Researcher: The target is the regulatory protein RecX from unclassified Acidobacteriota.

Target sequence: MNEIYGHALKLLSARDYTVAKLREKLEAKFGRVPDEVLDRLIRKRFLDDRRFAENYVDKRKNRGAVALREELLARGVEADLAGEILAGSGWPSLPDAVKAKMNDWNLRAPLQSRDAGRLFRALLRLGYDEDAIREEIERLEQ

Starting minibinder: SRRAEAKAKMKKALQEQLKNERAGILSRIPIAVEEAKMLADESGKLTKEEAVEKLKKVMAQLIKNLGGSEEENKKFEEEVNKAIDELAAE

Backbone model:
């Protein structure tokens, strides 16, 4: 108990974790981890999946919701919580992200094919929905 | 001049990095205090007060390693020590 709890505190002092990822890390070193270890860390607010997800998204404001959701799930955030965080976050909608990219790249409608392609790939890399990107770009080519 | 503009940019970038690293130190103080208290309880050879003083020494070295001015580091160290004392009293 105290050895595992002490190691958990060391890990948390270096970086934040979700409950699932910290359990995974502790199990890799110690085998079975008593639930009380994780429960104590949660009660003291040293583990907080909501805080983890909020901070993760806040640091990555130019990524789209699709990419952020997949990244949060991969890091152990439950799907309902990830959905809640992304619905309530201040990350940009696709139209706002398009507007920001066009301003940054000094682009004007109607877009030439080369610029439309660049914009499509950049937004896809940020994790916006492919069909939504196509729809938006078609509007800008008019 | 170009040299003066480059120097100002570098200074601004270094100050922003220092601000971020100091915020990181502050955010981890509650966990560090919990660890110090636990070590004192388990060892039996170290009082809580002694464990807290060791933590303060570790933090002072981390602050020095960040590379701010002596005046800035002393001010920040006072802030860190205050936070440690408040949490240790709980």
């Amino acid at each position: 108990m105290n050895e595992i709890y002490g190691h958990a505190l060391k890990l948390l002092s270096a970086r934040d974790y979700t409950v699932a990822k910290l359990r995974e890390k502790l199990e890799a070193k110690f085998g079975r981890v008593p639930d009380e270890v994780l429960d104590r860390l949660i009660r003291k607010r040293f583990l907080d999946d909501r805080r983890f997800a909020e901070n993760y998204v806040d640091k990555r404001k130019n990524r789209g919701a699709v990419a952020l959701r997949e990244e949060l799930l991969a890091r152990g955030v439950e799907a309902d919580l990830a959905g809640e965080i992304l619905a309530g976050s201040g990350w940009p909608s696709l139209p706002d992200a398009v507007k920001a990219k066009m301003n940054d790249w000094n682009l004007r409608a109607p877009l030439q094919s080369r610029d439309a392609g660049r914009l499509f790939r950049a937004l896809l890399r940020l994790g916006y929905d492919e069909d939504a990107i196509r729809e938006e770009i078609e509007r800008l080519e008019q | 001049s170009r040299r003066a503009e480059a120097k100002a940019k570098m200074k601004k970038a270094l100050q922003e990095q220092l601000k971020n690293e100091r915020a990181g130190i502050l955010s981890r103080i509650p966990i560090a205090v919990e660890e110090a208290k636990m070590l004192a309880d388990e060892s039996g050879k170290l009082t809580k007060e002694e464990a807290v003083e060791k933590l303060k020494k570790v933090m002072a070295q981390l602050i020095k390693n960040l590379g701010g001015s002596e005046e800035e580091n002393k001010k920040f160290e006072e802030e860190v020590n205050k936070a440690i004392d408040e949490l240790a009293a709980e």

Modeller: Every change in binding described here is a computational prediction, as is every structure, and none is a measurement.

Researcher: The first design is E35→Y, in the binder's first helix. The glutamate only grazes target L9 and K10. What happens?

Modeller: It gives a large predicted gain and becomes the parent sequence. Y35 lies against target G6, L9 and K10. Glycine has no side chain, so G6 probably leaves a hollow on the target helix that a broad ring can cover.

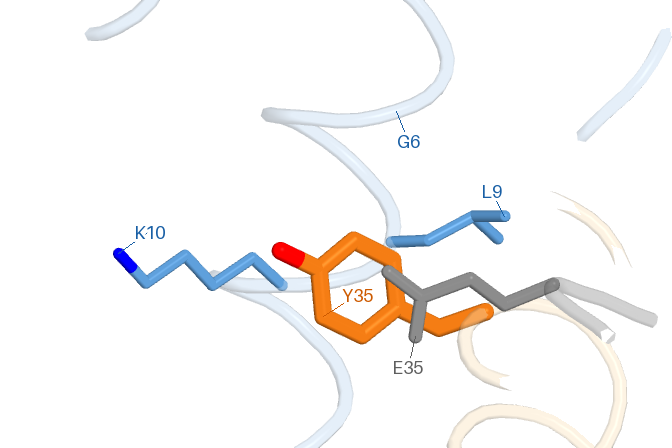
E35→Y beside target G6, L9 and K10, with the old side chain in gray, the new one in orange and target residues in blue. Each close-up shows one of several predicted models, with close polar atoms joined by dashes; the text counts only contacts that most of the models share.

Researcher: What about R28→M/P30→K/I31→Q/E42→N? Binder R28 touches target S13 and A14 and hydrogen-bonds to the S13 backbone. I31 meets target L9, L12, S13 and F46, while P30 brushes F46 and E42 brushes N2.

Modeller: A large predicted loss, so the parent sequence stays. The binder has no reliable placement. Putting polar glutamine on a hydrophobic patch may contribute, but the edits cannot be separated.

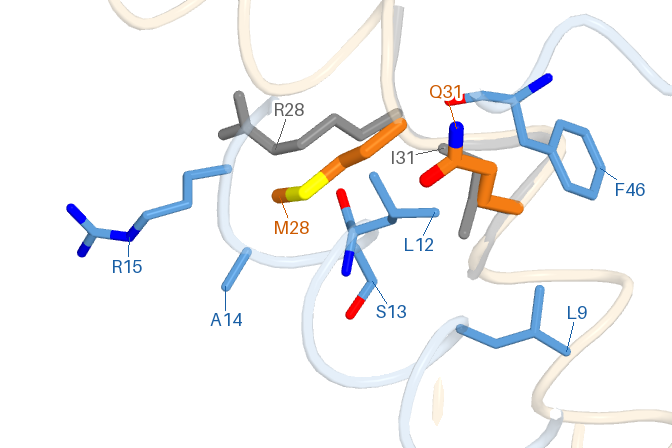
I31→Q and R28→M, laid onto the earlier design's pose, with target L9, L12, S13, A14, R15 and F46.

Researcher: And K9→Y/P30→R? Binder K9 forms a salt bridge with target D104, and P30 lightly touches target F46.

Modeller: That is a predicted loss, and neither edit is kept. Y9 has no lasting contact, while R30 rests on target F46 and hydrogen-bonds to the K44 backbone. The missing salt bridge, or added positive charge near a lysine, may outweigh those contacts.

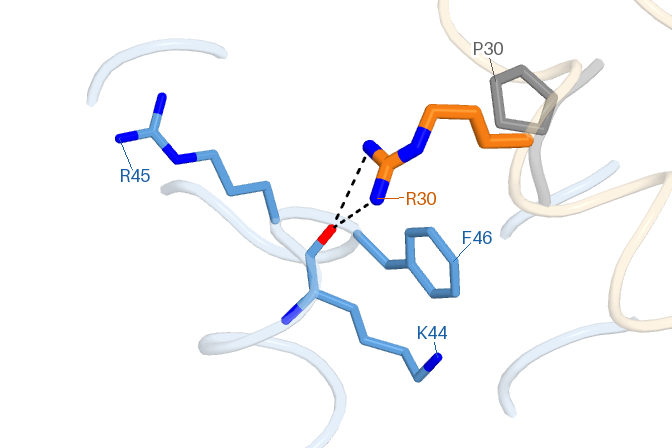
P30→R with target K44, R45 and F46.

Researcher: Binder N20 has no consistent contact with the target. What does N20→L do?

Modeller: Predicted binding is essentially unchanged, so the parent sequence retains N20. Leucine reaches target K59, but that contact seems to add little.

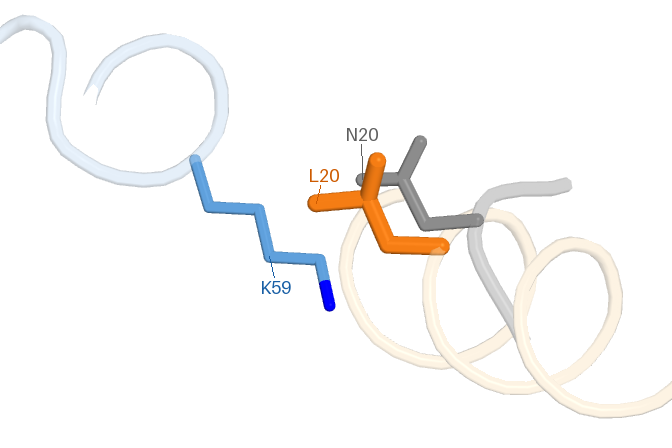
N20→L beside target K59.

Researcher: How does I31→P/M38→Y fare? Binder I31 sits against target L9, L12, S13 and F46, and M38 against target N2, Y5 and G6.

Modeller: It brings a predicted gain, and both edits carry forward. P31 touches target L12 and F46, and Y38 covers target N2 and G6. Binder R28 shifts its hydrogen bonding from the backbone of target S13 to that of L12 and R15 and reaches D16, while binder E34 loses its bond to target Y5. Proline may reshape the helix and reseat R28, though either edit could be responsible.

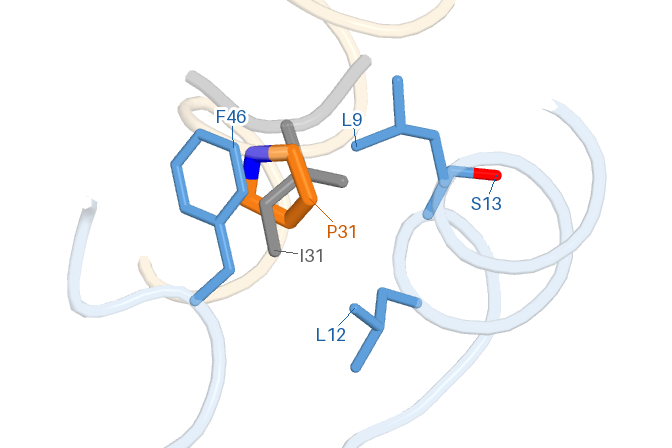
I31→P with target L9, L12, S13 and F46.

Researcher: Next is R28→Y/A32→N. Besides those backbone bonds, binder R28 lies along target S13 to D16 and forms a salt bridge with D16, close to the positive R51. Binder A32 touches target S13.

Modeller: The predicted loss is large, and the design is dropped. Y28 meets target A14 and R15 and bonds to the D16 backbone, N32 bonds to the S13 backbone, and binder E34 regains target Y5. Losing arginine's polar network may matter, but so may crowding from either new side chain.

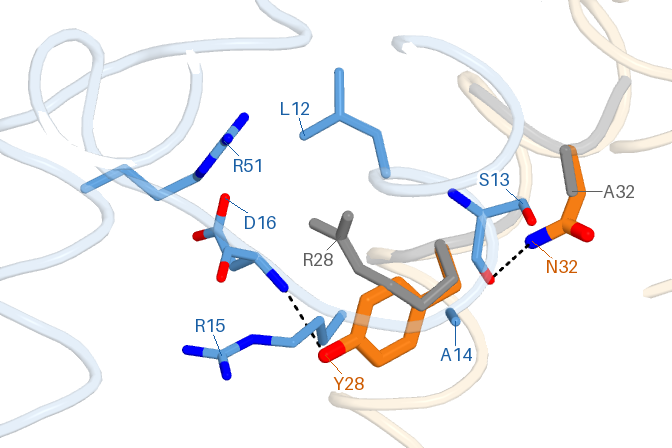
R28→Y and A32→N with target L12 to D16 and R51.

Researcher: Binder Y38 covers target N2 and G6. What comes of Y38→T?

Modeller: A predicted loss, so Y38 stays. Threonine only skims target L9, and binder R28 loses its backbone bonds and its packing against target D16. Binder N20 picks up target K59 and E34 bonds to Y5, without compensating. Threonine is probably too short to cover G6.

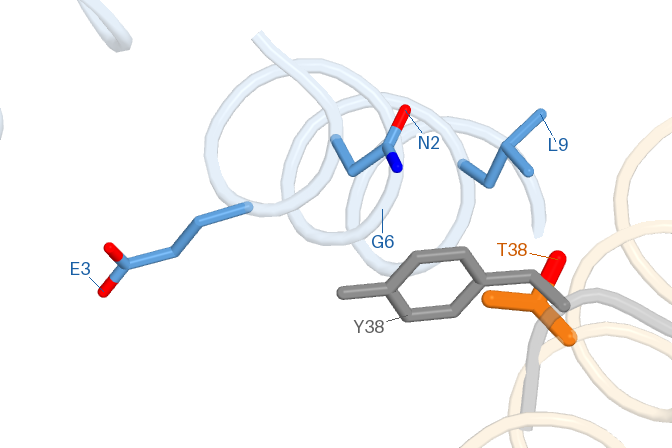
Y38→T with target N2, E3, G6 and L9.

Researcher: What about Y35→E, which restores the starting residue where the ring meets target G6, L9 and K10?

Modeller: The reversal causes a large predicted loss and is discarded. E35 still contacts L9 and K10 but leaves G6, supporting the idea that covering this glycine matters. Binder R28 also loses its bond to target R15, although E34 gains polar links to target Y5 and R40.

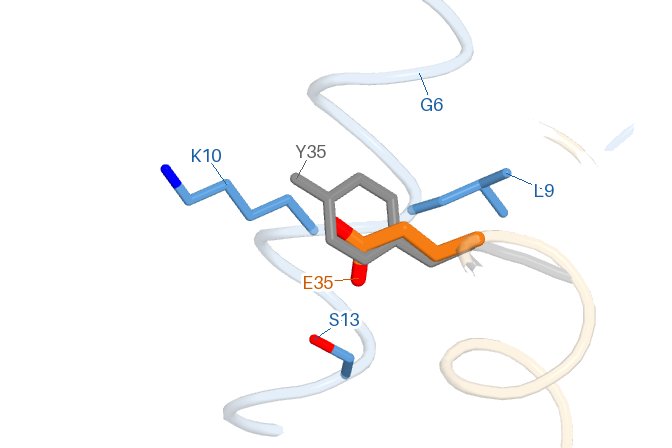
Y35→E with target G6, L9, K10 and S13.

Researcher: Binder P31 rests on target L12 and F46. How does P31→Q compare?

Modeller: It shows a predicted loss, and proline remains. Glutamine touches the same residues, but binder R28 moves its backbone bonds from target L12 and R15 to S13 and A14 and no longer lies against D16. Proline's value may lie in how it positions the helix.

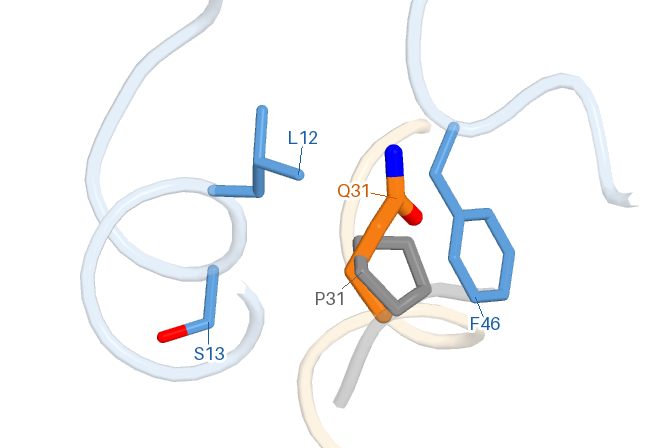
P31→Q with target L12, S13 and F46.

Researcher: And P31→G, at that same contact with target L12 and F46?

Modeller: Here the predicted loss is large, so the parent sequence holds. Glycine scarcely reaches target L9 and F46. Binder R28 loses its bonds to target L12 and R15, though E34 gains contact with target Y5. Glycine probably leaves the hydrophobic patch uncovered and loosens the helix.

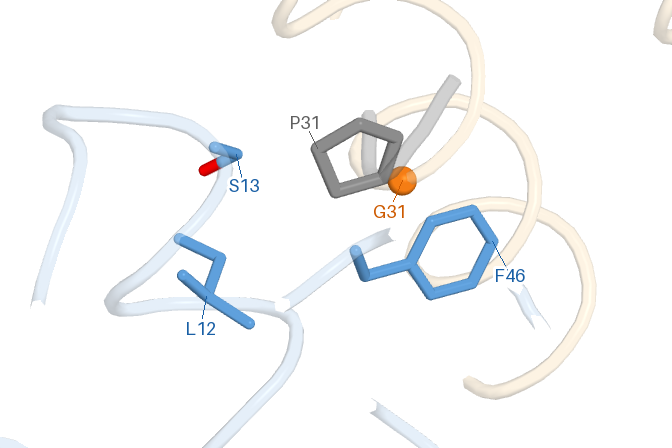
P31→G beside target L12, S13 and F46.

Researcher: The next design is E5→R/N20→L/S27→E/L62→K. None of the old residues touches the target consistently, and L62 is on the binder's second helix.

Modeller: Together they yield a predicted gain and form the new parent sequence. R5 makes no lasting contact, L20 meets target K59, and E27 hydrogen-bonds to target N55 despite the nearby negative D16. K62 bonds to the backbone of target S13 and A14, and binder E34 adds links to target Y5 and R40. Lysine plausibly suits the exposed carbonyls where that target helix ends, but its share is not isolated.

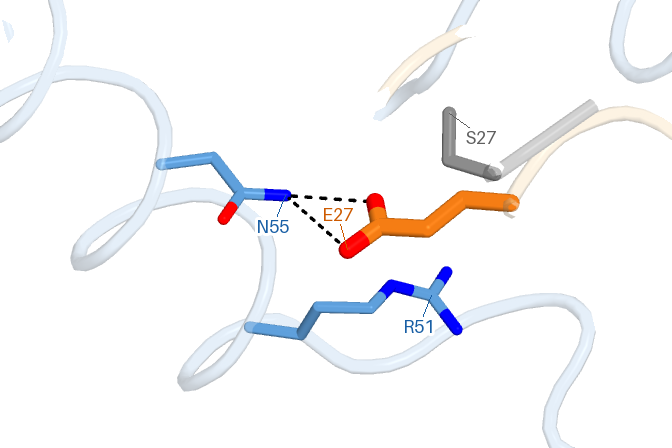
S27→E with target R51 and N55.

Researcher: What about E27→R/R28→K/A32→Y/K62→P? Binder E27 bonds to target N55, R28 to L12, R15 and D16, and K62 to S13 and A14, while A32 touches S13.

Modeller: A large predicted loss follows, and nothing carries forward. R27 lies against target D16 and the like-charged R51. K28 bonds to the target A14 backbone without a salt bridge, Y32 touches S13, and P62 loses contact. Repulsion, lost bonds, crowding or a disrupted second helix could each contribute.

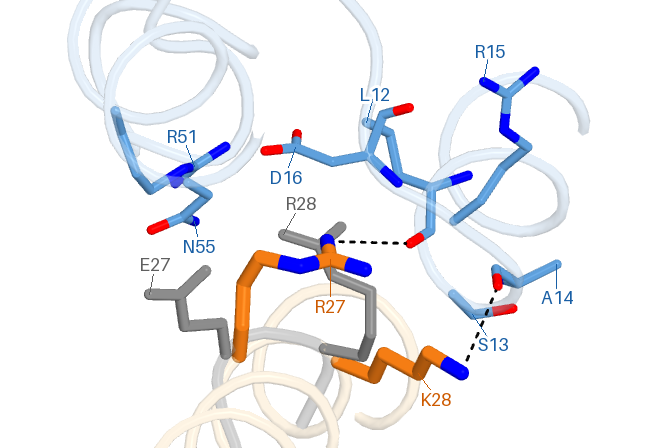
R28→K and E27→R with target L12 to D16, R51 and N55.

Researcher: Binder Q17 just brushes target K59. What does Q17→M change?

Modeller: Nothing appreciable in predicted binding, so Q17 stays. Methionine makes the same glancing contact, suggesting a peripheral position.

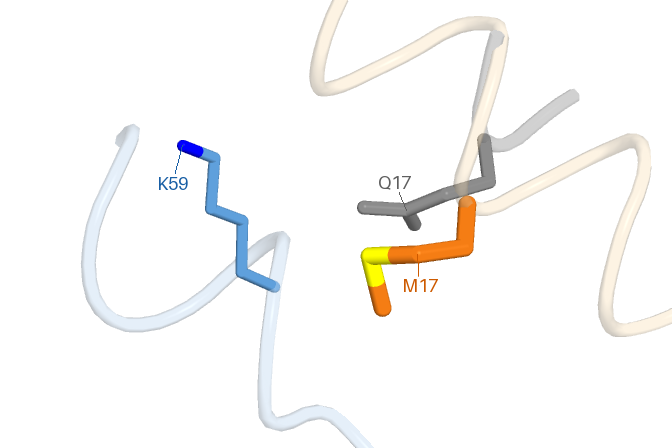
Q17→M beside target K59.

Researcher: Consider E27→D/R28→Q/E34→P/Y38→T. Binder E27 bonds to target N55, R28 to L12, R15 and D16, and Y38 covers G6. Binder E34 bonds to target Y5, lies against L9, K44 and F46, and forms salt bridges with R40 and K44.

Modeller: The result is a large predicted loss with no dependable bound arrangement, and the design is set aside. Y38→T is already unfavorable alone, and another proline may distort the first helix.

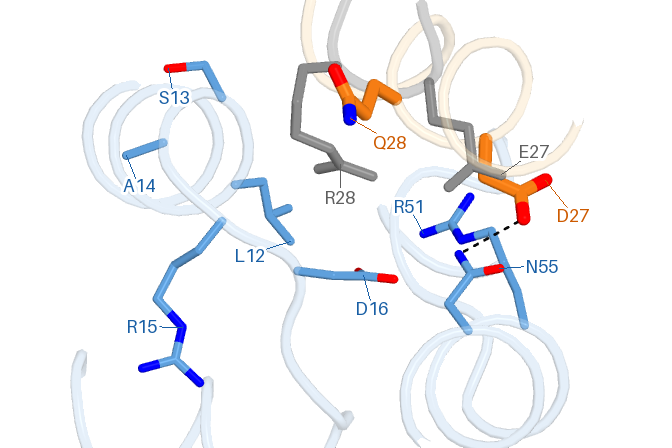
R28→Q and E27→D with target L12 to D16, R51 and N55.

Researcher: What of E27→V alone? The binder's glutamate bonds to target N55 and sits near D16.

Modeller: Predicted binding stays level, and E27 is retained. Valine touches target R51, binder L20 reaches target D58, and binder E34 loses its salt bridge to target R40. The N55 bond seems dispensable, perhaps because removing the charge also relieves repulsion from D16.

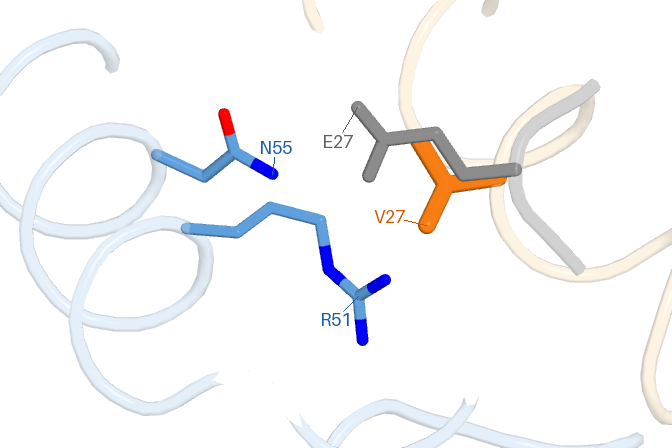
E27→V with target R51 and N55.

Researcher: And R28→L/E34→A? Binder R28 has its polar links to target L12, R15 and D16, and E34 has those to target Y5, R40 and K44.

Modeller: There is no real predicted change, and the parent sequence stands. L28 rests on target A14 and R15, and A34 on target L9 and F46. The lost polar bonds may barely repay the cost of pulling charged groups from water, or the edits may offset each other. Either way, the earlier losses cannot simply be blamed on removing R28.

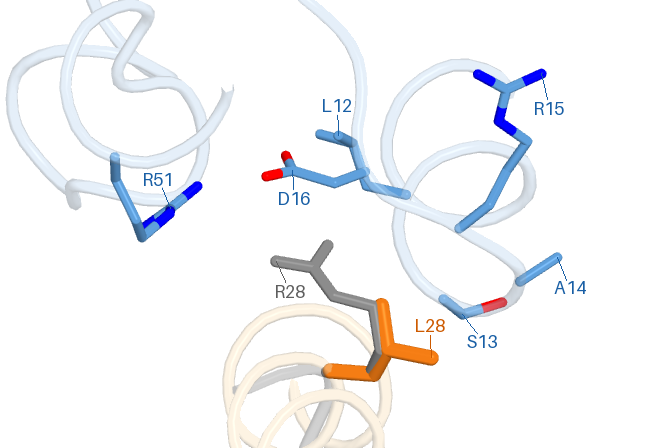
R28→L with target L12 to D16 and R51.

Researcher: How about P30→I/E34→I? Binder P30 touches target F46, and E34 lies against target L9, K44 and F46 alongside its polar links.

Modeller: This gives a large predicted loss and is not kept. No trustworthy placement emerges, so contacts cannot explain it. Branched side chains may crowd target F46, or P30 may help shape the helix.

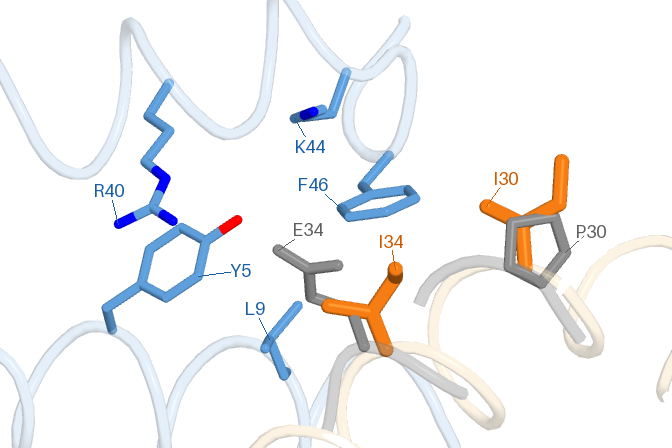
E34→I and P30→I with target Y5, L9, R40, K44 and F46.

Researcher: Which design is best overall?

Modeller: The one carrying E5→R/N20→L/S27→E/I31→P/E35→Y/M38→Y/L62→K, with a large predicted gain over the start and a confidently modelled interface.

Its sequence is: SRRARAKAKMKKALQEQLKLERAGILERIPPAVEYAKYLADESGKLTKEEAVEKLKKVMAQKIKNLGGSEEENKKFEEEVNKAIDELAAE

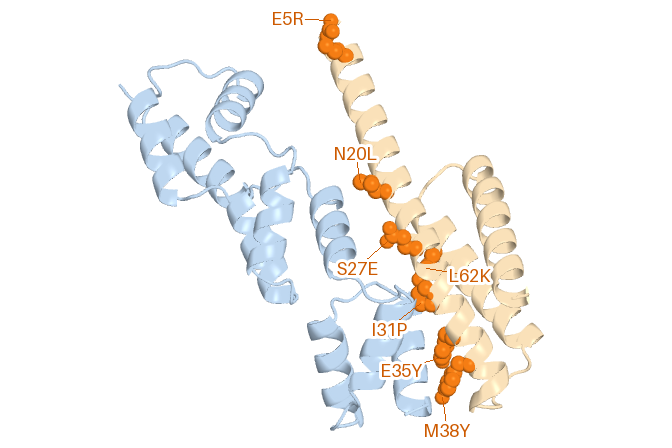
The whole final complex, with the target in pale blue, the binder in pale orange and side chains that differ from the start as orange spheres.

Researcher: What does this target want from a binder?

Modeller: The predictions favor covering target G6, L9, L12 and F46. The clearest preference is tyrosine at binder position 35, over target G6, L9 and K10. Tyrosine also does better than threonine at 38, and proline better than glutamine or glycine at 31. Lysine at 62, facing the backbone of target S13 and A14, has support only as part of a group.

Binder positions 17, 20 and 27 tolerate the hydrophobic replacements tried. R28 and E34 make extensive polar contacts, yet leucine and alanine together do about as well.

The predictions argue against glutamate at 35, threonine at 38, and glutamine or especially glycine at 31. Replacing P30, enlarging A32, or putting proline at 34 or 62 also accompanies predicted losses, though always alongside other edits.